Student: How does a nanobody grip a surface that mixes opposite charges, hydrophobic side chains and exposed backbone? The target is an RNase III domain-containing protein from Pyricularia.

Target sequence: MSQAIEGIQTKIGHTFGNQRLCDEALTAAGVTLRMSATSQVHHLDGNAALALIGDGILQIGVGLRSRGLGESKGEASDRLKNIVSNKNLASIFDTAQLGPHVIGNPSQWGAISAKTKATVVEALLGAVYVDAGIEAAFAVMRHLQIE

Starting nanobody: QVQLQESGGGLVQAGGSLTLSCAVSGLTSSIDMTGWFRQAPGKEREFVAAITTDTDLEYYTDSVKGRFTISRDNAKNTVFLQMNSLKPEDTAVYYCAAKRSDKPFGYNLRKSMDYWGQGTQVTVSS

Tutor: It has to complement each in the right place. Every structure and effect on binding here is a computed estimate, not a measurement. Numbering runs sequentially along each chain, without an antibody scheme.

The binder's CDR2 loop and nearby framework meet the target's helix at Arg20 and Asp23 and its strand from Thr32 to Ser36. CDR3 follows the target from Pro100 to Pro106. Each variant is built on, and compared with, the current lead, initially the starting design.

Student: If we swap in S101H, G106Y and L109Q, does the binder hold on any differently?

Tutor: Yes, it is predicted to lose much of its hold, with no reliable placement. In the lead, these CDR3 residues make backbone hydrogen bonds to the target's Gln3, Pro100 and Gly104, respectively. Replacing flexible glycine or hydrophobic leucine could disturb that fit, but the effects cannot be separated.

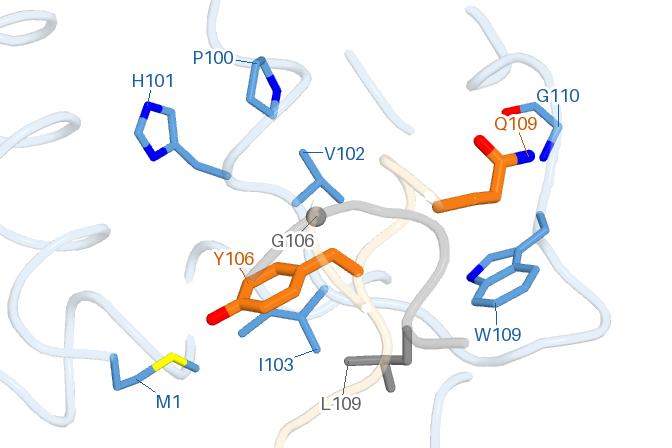
G106Y and L109Q near target Pro100 and Ile103, with old side chains gray, new ones orange and target residues blue. In every panel, a dashed line is a polar contact in that particular model; a bond that most other predictions lack is treated as absent in the text.

Student: What is the expected outcome of S101Q with D102W?

Tutor: Probably greatly diminished binding, with no dependable pose. The binder's Ser101 bonds to target Gln3 through its backbone, while Asp102 only grazes it. Larger side chains may reshape CDR3, though such sparse contacts explain little.

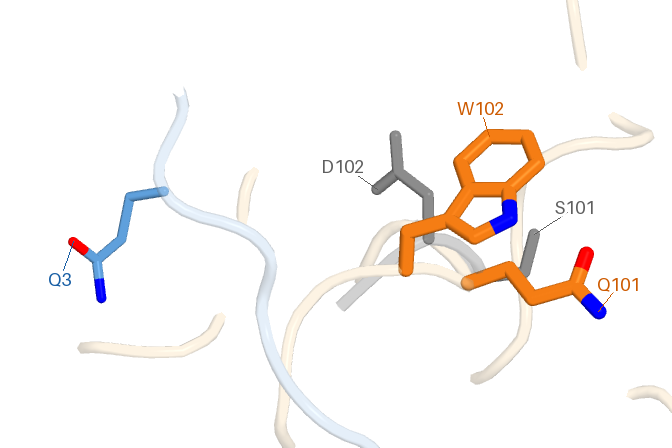
S101Q and D102W beside target Gln3.

Student: With T55D, Y107D and L109T, would the complex be more or less stable?

Tutor: Much less stable, by prediction, and its arrangement becomes uncertain. The binder's Thr55 hydrogen-bonds to target Asp23, which an aspartate could repel. Shrinking Tyr107 and Leu109 also removes surface that covers the target's loop around Ile103 and Pro106. Any of these could contribute.

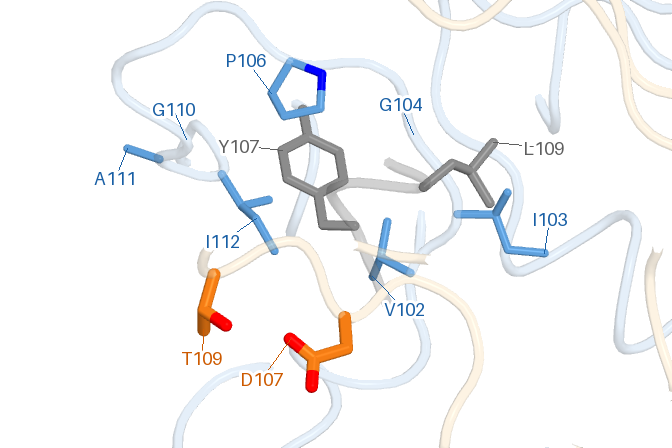
Y107D and L109T overlaid on the lead's pose, near target Ile103, Pro106 and Ile112.

Student: Does L57I push affinity up or down?

Tutor: Neither direction, the prediction suggests, so the lead stays. Like leucine, isoleucine at this CDR2 position rests against the target's Arg20, Asp23, Leu33 and Met35. Moving the branch of a hydrophobic side chain apparently matters little here.

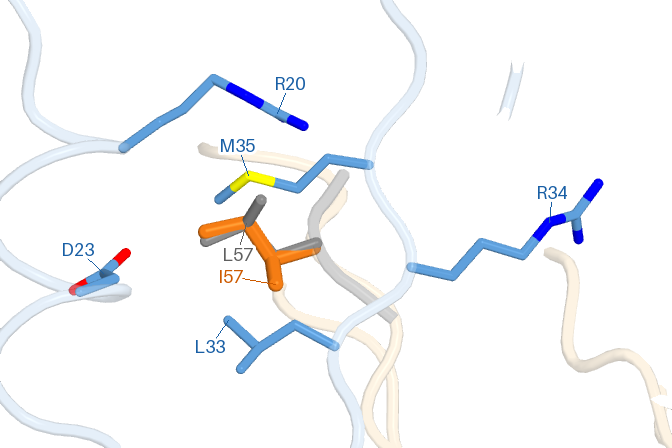
L57I among target Arg20, Asp23, Leu33 and Met35.

Student: Suppose T28I, K99D and S101R are introduced. What happens to binding?

Tutor: It would probably weaken sharply, and no convincing pose emerges. The binder's Thr28, in CDR1, and Lys99, in CDR3, have no persistent target contacts, while Ser101 bonds to target Gln3. Reversing the charge at 99 might unsettle CDR3, but that is conjecture.

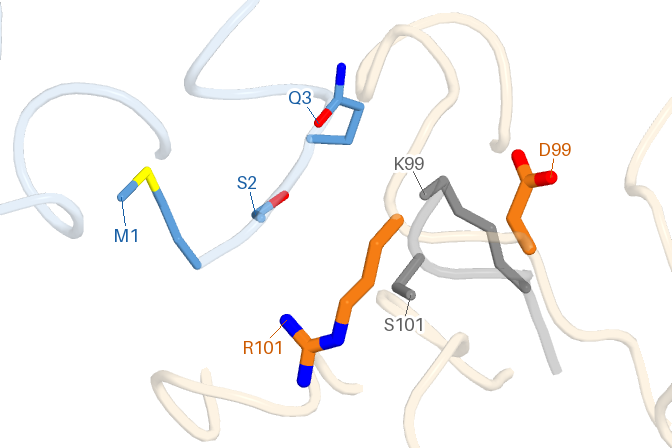
S101R and K99D near target Met1, Ser2 and Gln3.

Student: If we swap in D102P and K103E, does the hold change?

Tutor: Yes, the modelled hold is far weaker, with no trustworthy placement. Both original CDR3 residues merely brush the target near Gln3. Proline restricts the backbone and glutamate reverses a charge, so the damage may lie within the loop.

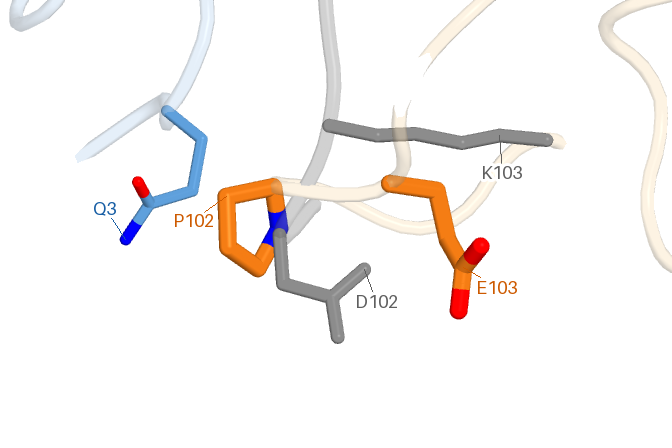
D102P and K103E overlaid on the lead's pose, beside target Gln3.

Student: What should we expect from L57I, P104F and Y107T?

Tutor: Probably much poorer binding, without a settled pose. L57I alone is neutral, so suspicion falls on CDR3. There Pro104 lies against target Ala4 and Pro100, and Tyr107 against Val102, Gly104, Pro106 and Ile112. Phenylalanine lacks proline's rigidity, and threonine lacks tyrosine's reach.

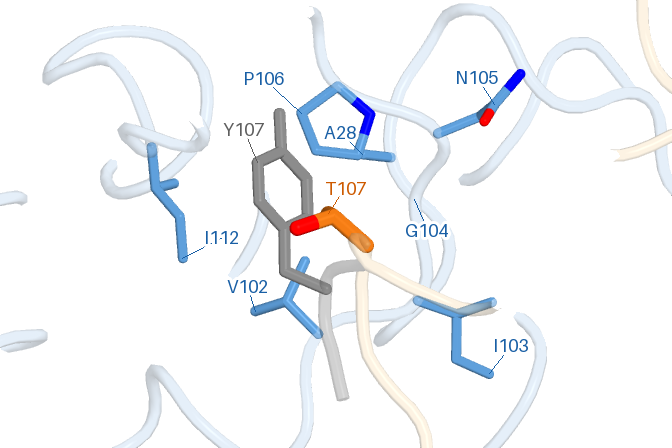
Y107T overlaid on the lead's pose, near target Val102, Pro106 and Ile112.

Student: Would Y107M alone make the complex more or less stable?

Tutor: Far less stable in the prediction, again with no reliable pose. Methionine could in principle keep Tyr107's backbone hydrogen bonds to target Val102 and Gly104. I infer that the broad, rigid ring helps seat that backbone, and a flexible hydrophobic chain cannot substitute.

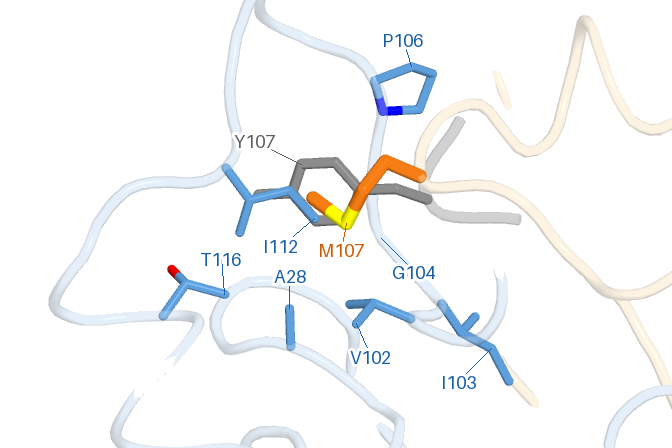
Y107M near target Val102, Gly104, Pro106 and Ile112.

Student: Do D56I and S101G together move affinity up or down?

Tutor: Down, as computed. Ile56, in CDR2, leans on target Arg20, which aspartate only skims, but neighboring Thr55 loses its contacts with Gln19 and Arg20. Gly101 also gives up serine's backbone bond to target Gln3. The new packing apparently does not repay those losses.

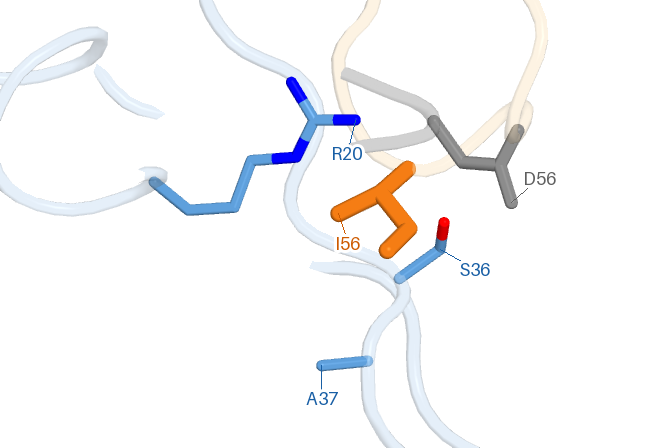
D56I near target Arg20, Ser36 and Ala37.

Student: Suppose S101Y goes in by itself. What happens?

Tutor: Binding would probably weaken. The backbone hydrogen bond to target Gln3 disappears, and tyrosine only grazes Met1 and Gln3. Its ring seems to find no useful surface to cover.

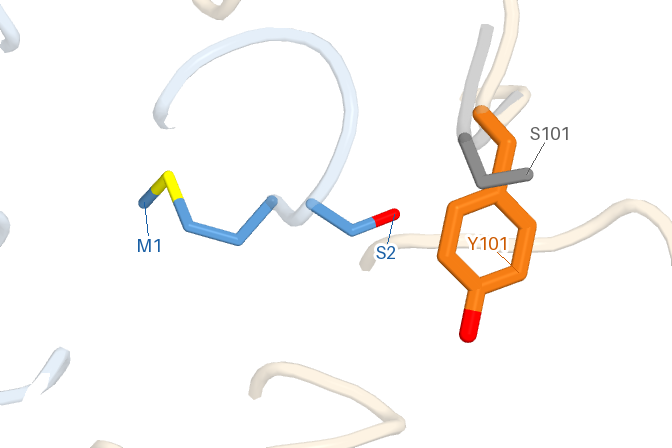
S101Y near target Met1 and Ser2.

Student: If we swap in K103Q, is the hold any different?

Tutor: Not really; it is predicted to be about the same, and the lead stays. The binder's Lys103 scarcely reaches target Gln3 and Ala4, and glutamine makes no lasting contact. This positive charge looks dispensable.

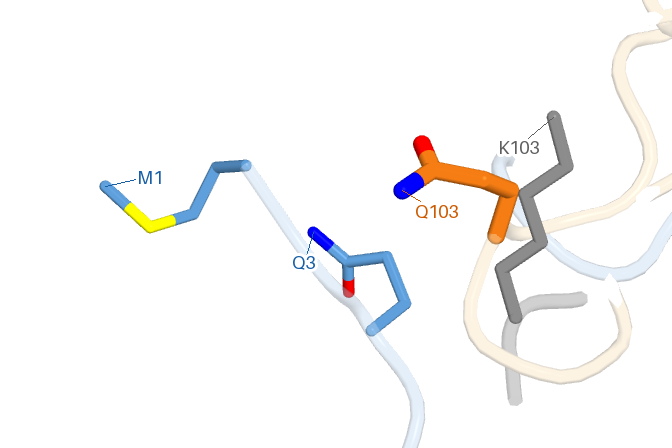
K103Q near target Met1 and Gln3.

Student: What is the expected outcome of D102G?

Tutor: Probably diminished binding. Both residues just brush target Gln3, but elsewhere the binder's Leu109 loses its backbone bond to Gly104, and Thr55 its packing on Arg20. Aspartate may help maintain the shape of CDR3, with consequences across the interface.

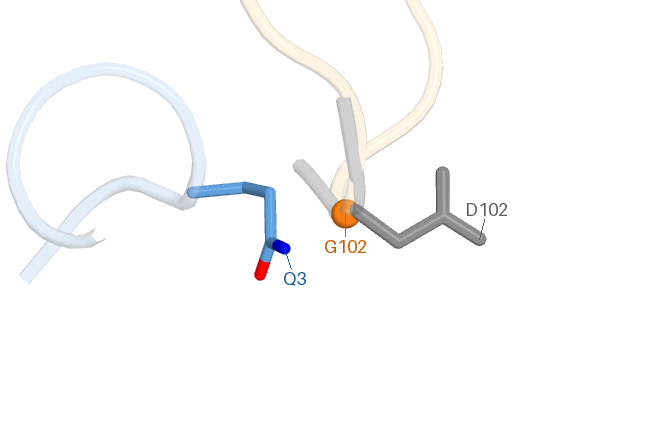
D102G beside target Gln3.

Student: With D56N, would the complex be more or less stable?

Tutor: More stable, according to the prediction, so this becomes the current lead. Asparagine keeps aspartate's approximate shape without its charge. Both only skim target Arg20 and Ser36, so the contacts do not explain the gain.

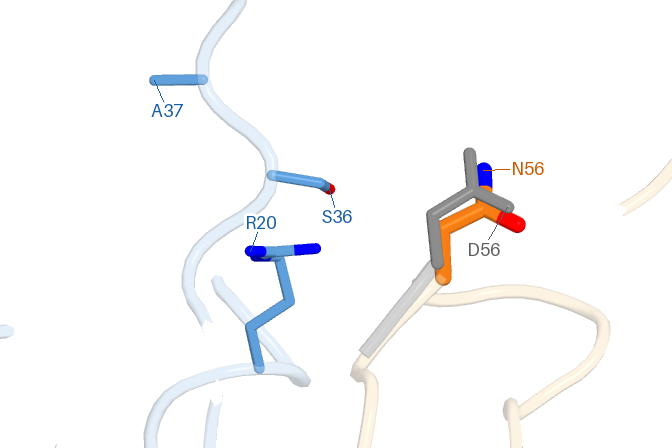
D56N near target Arg20, Ser36 and Ala37.

Student: And does P104A push affinity up or down?

Tutor: Down, in the model. The binder's proline sits against target Pro100, whereas alanine makes only glancing contact with Ile5, Pro100 and His101. The ring probably supplies both packing and stiffness to CDR3.

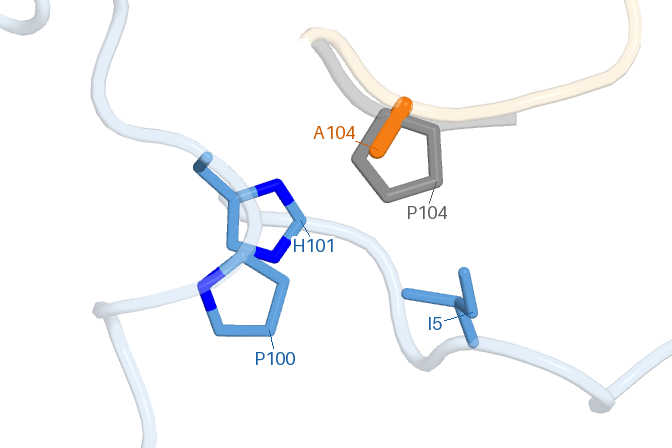
P104A near target Ile5, Pro100 and His101.

Student: Suppose we introduce Y59H, F105A and Y107K. What then?

Tutor: Binding would probably fall steeply, with no credible pose. The binder's Tyr59, in CDR2, covers target Thr27, Val31, Leu33 and Ile103, and Phe105 also meets Ile103. These replacements strip hydrophobic surface while removing the sensitive Tyr107 ring, so their individual costs are unknown.

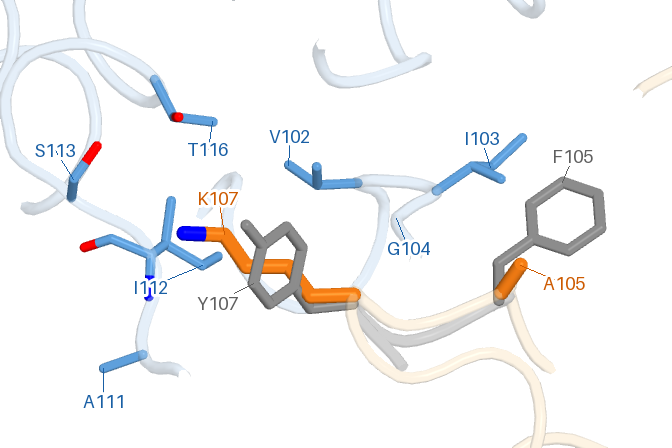
Y107K and F105A overlaid on the lead's pose, near target Val102, Ile103 and Ile112.

Student: If we swap in N56D and D102S, does the hold change?

Tutor: Yes, it is predicted to loosen greatly. Asp56, which undoes the earlier gain, grazes target Arg20, and Ser102 grazes Ser2. The binder's Thr61 gains a hydrogen bond to Asn105, but Lys65 leaves His43 and Leu109 loses its bond and packing with Gly104. That bond also vanishes with D102G, hinting again that Asp102 supports CDR3.

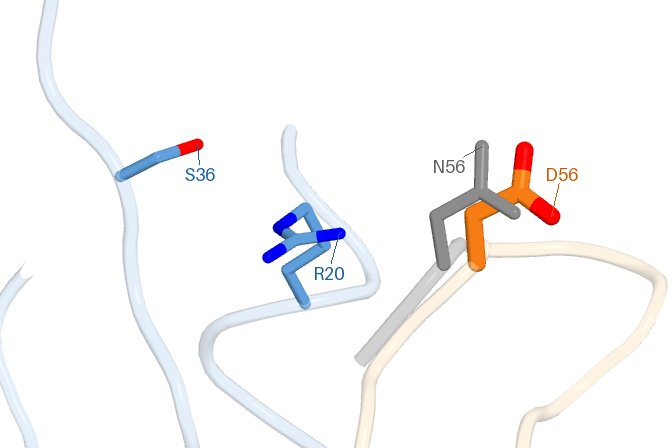
N56D near target Arg20 and Ser36.

Student: What is the expected outcome of T28V, T52Q and S101R?

Tutor: Probably greatly improved binding, and all three carry forward into the current lead. In CDR2, Thr52 has no stable target contact, but the longer Gln52 hydrogen-bonds to Asp23, while Thr55 loses its own bond there. Val28 makes no steady contact. Arg101 only brushes Gln3, which Ser101 no longer engages in the preceding lead.

Gln52 is the most visible explanation, though it is not isolated. S101R also appears in an earlier, far poorer variant, so its companions evidently matter.

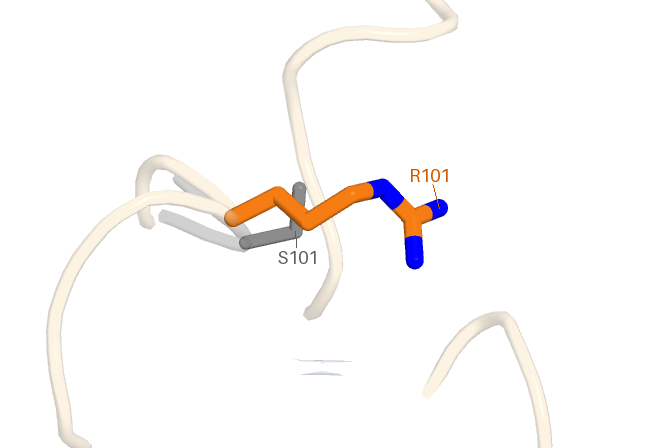
S101R, with no target residue close enough to be drawn.

Student: With Q52K and L57W, would the complex be more or less stable?

Tutor: More stable, as modelled, and both replacements are kept. Lys52 turns glutamine's hydrogen bond with target Asp23 into a salt bridge, and Thr55 regains its bond there. In the preceding lead, Leu57 packs against Arg20 and Asp23. Trp57 extends that to Glu24, Leu33, Arg34 and Met35, and hydrogen-bonds to Arg20's backbone, presumably through its ring NH.

The binder's Phe105 and Tyr107 lose packing on target Ala4 and Ala111, respectively. Charge pairing and broader coverage plausibly outweigh that, but neither replacement can take sole credit.

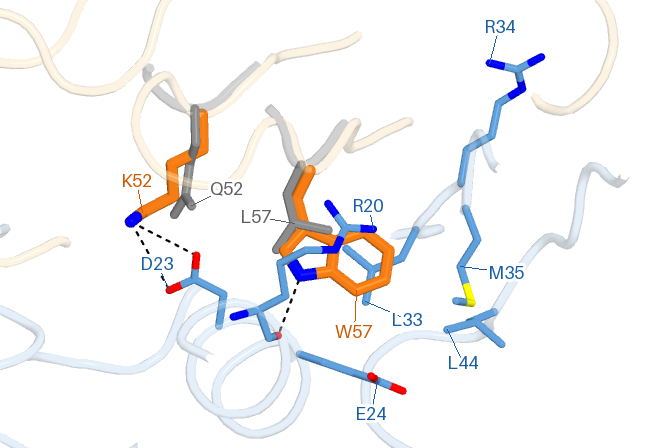
L57W and Q52K among target Arg20, Asp23, Glu24, Leu33 and Met35.

Student: Which design is best overall?

Tutor: That last variant, carrying T28V, T52K, D56N, L57W and S101R relative to the start. Its predicted binding is far better, and its interface is modelled with confidence.

Final sequence: QVQLQESGGGLVQAGGSLTLSCAVSGLVSSIDMTGWFRQAPGKEREFVAAIKTDTNWEYYTDSVKGRFTISRDNAKNTVFLQMNSLKPEDTAVYYCAAKRRDKPFGYNLRKSMDYWGQGTQVTVSS

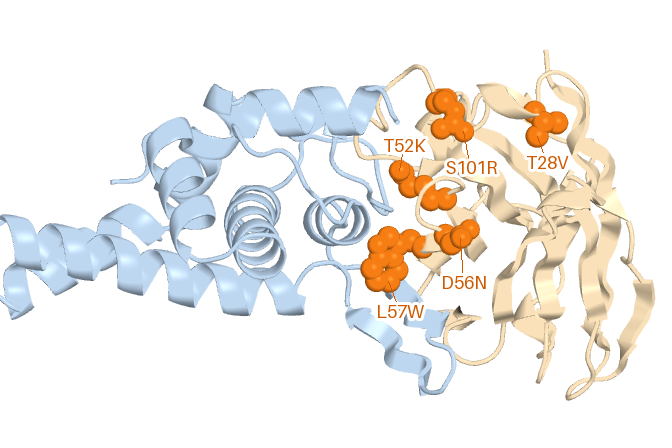
The final complex, with target pale blue, binder pale orange and side chains differing from the start as orange spheres.

Student: So what does this target want from a binder?

Tutor: In CDR2, the predictions favor a long hydrogen-bond donor at 52, with lysine facing target Asp23, and a broad aromatic at 57 spanning helix and strand, although that pair is only assessed together. Neutral asparagine is preferred to aspartate at 56. The best model retains Thr55 against the helix, Glu58 paired with target Arg34, Tyr59 on the hydrophobic patch, and Tyr60 backbone-bonded to target Thr32.

In CDR3, they favor rigid Pro104 against target Pro100 and, most clearly, the Tyr107 ring over the target's loop. Phe105, Gly106 and Leu109 complete the modelled packing and backbone pairing. Lys103 tolerates glutamine, but the predictions argue against removing Asp102, putting tyrosine at 101, shrinking Pro104 or giving up the ring at 107.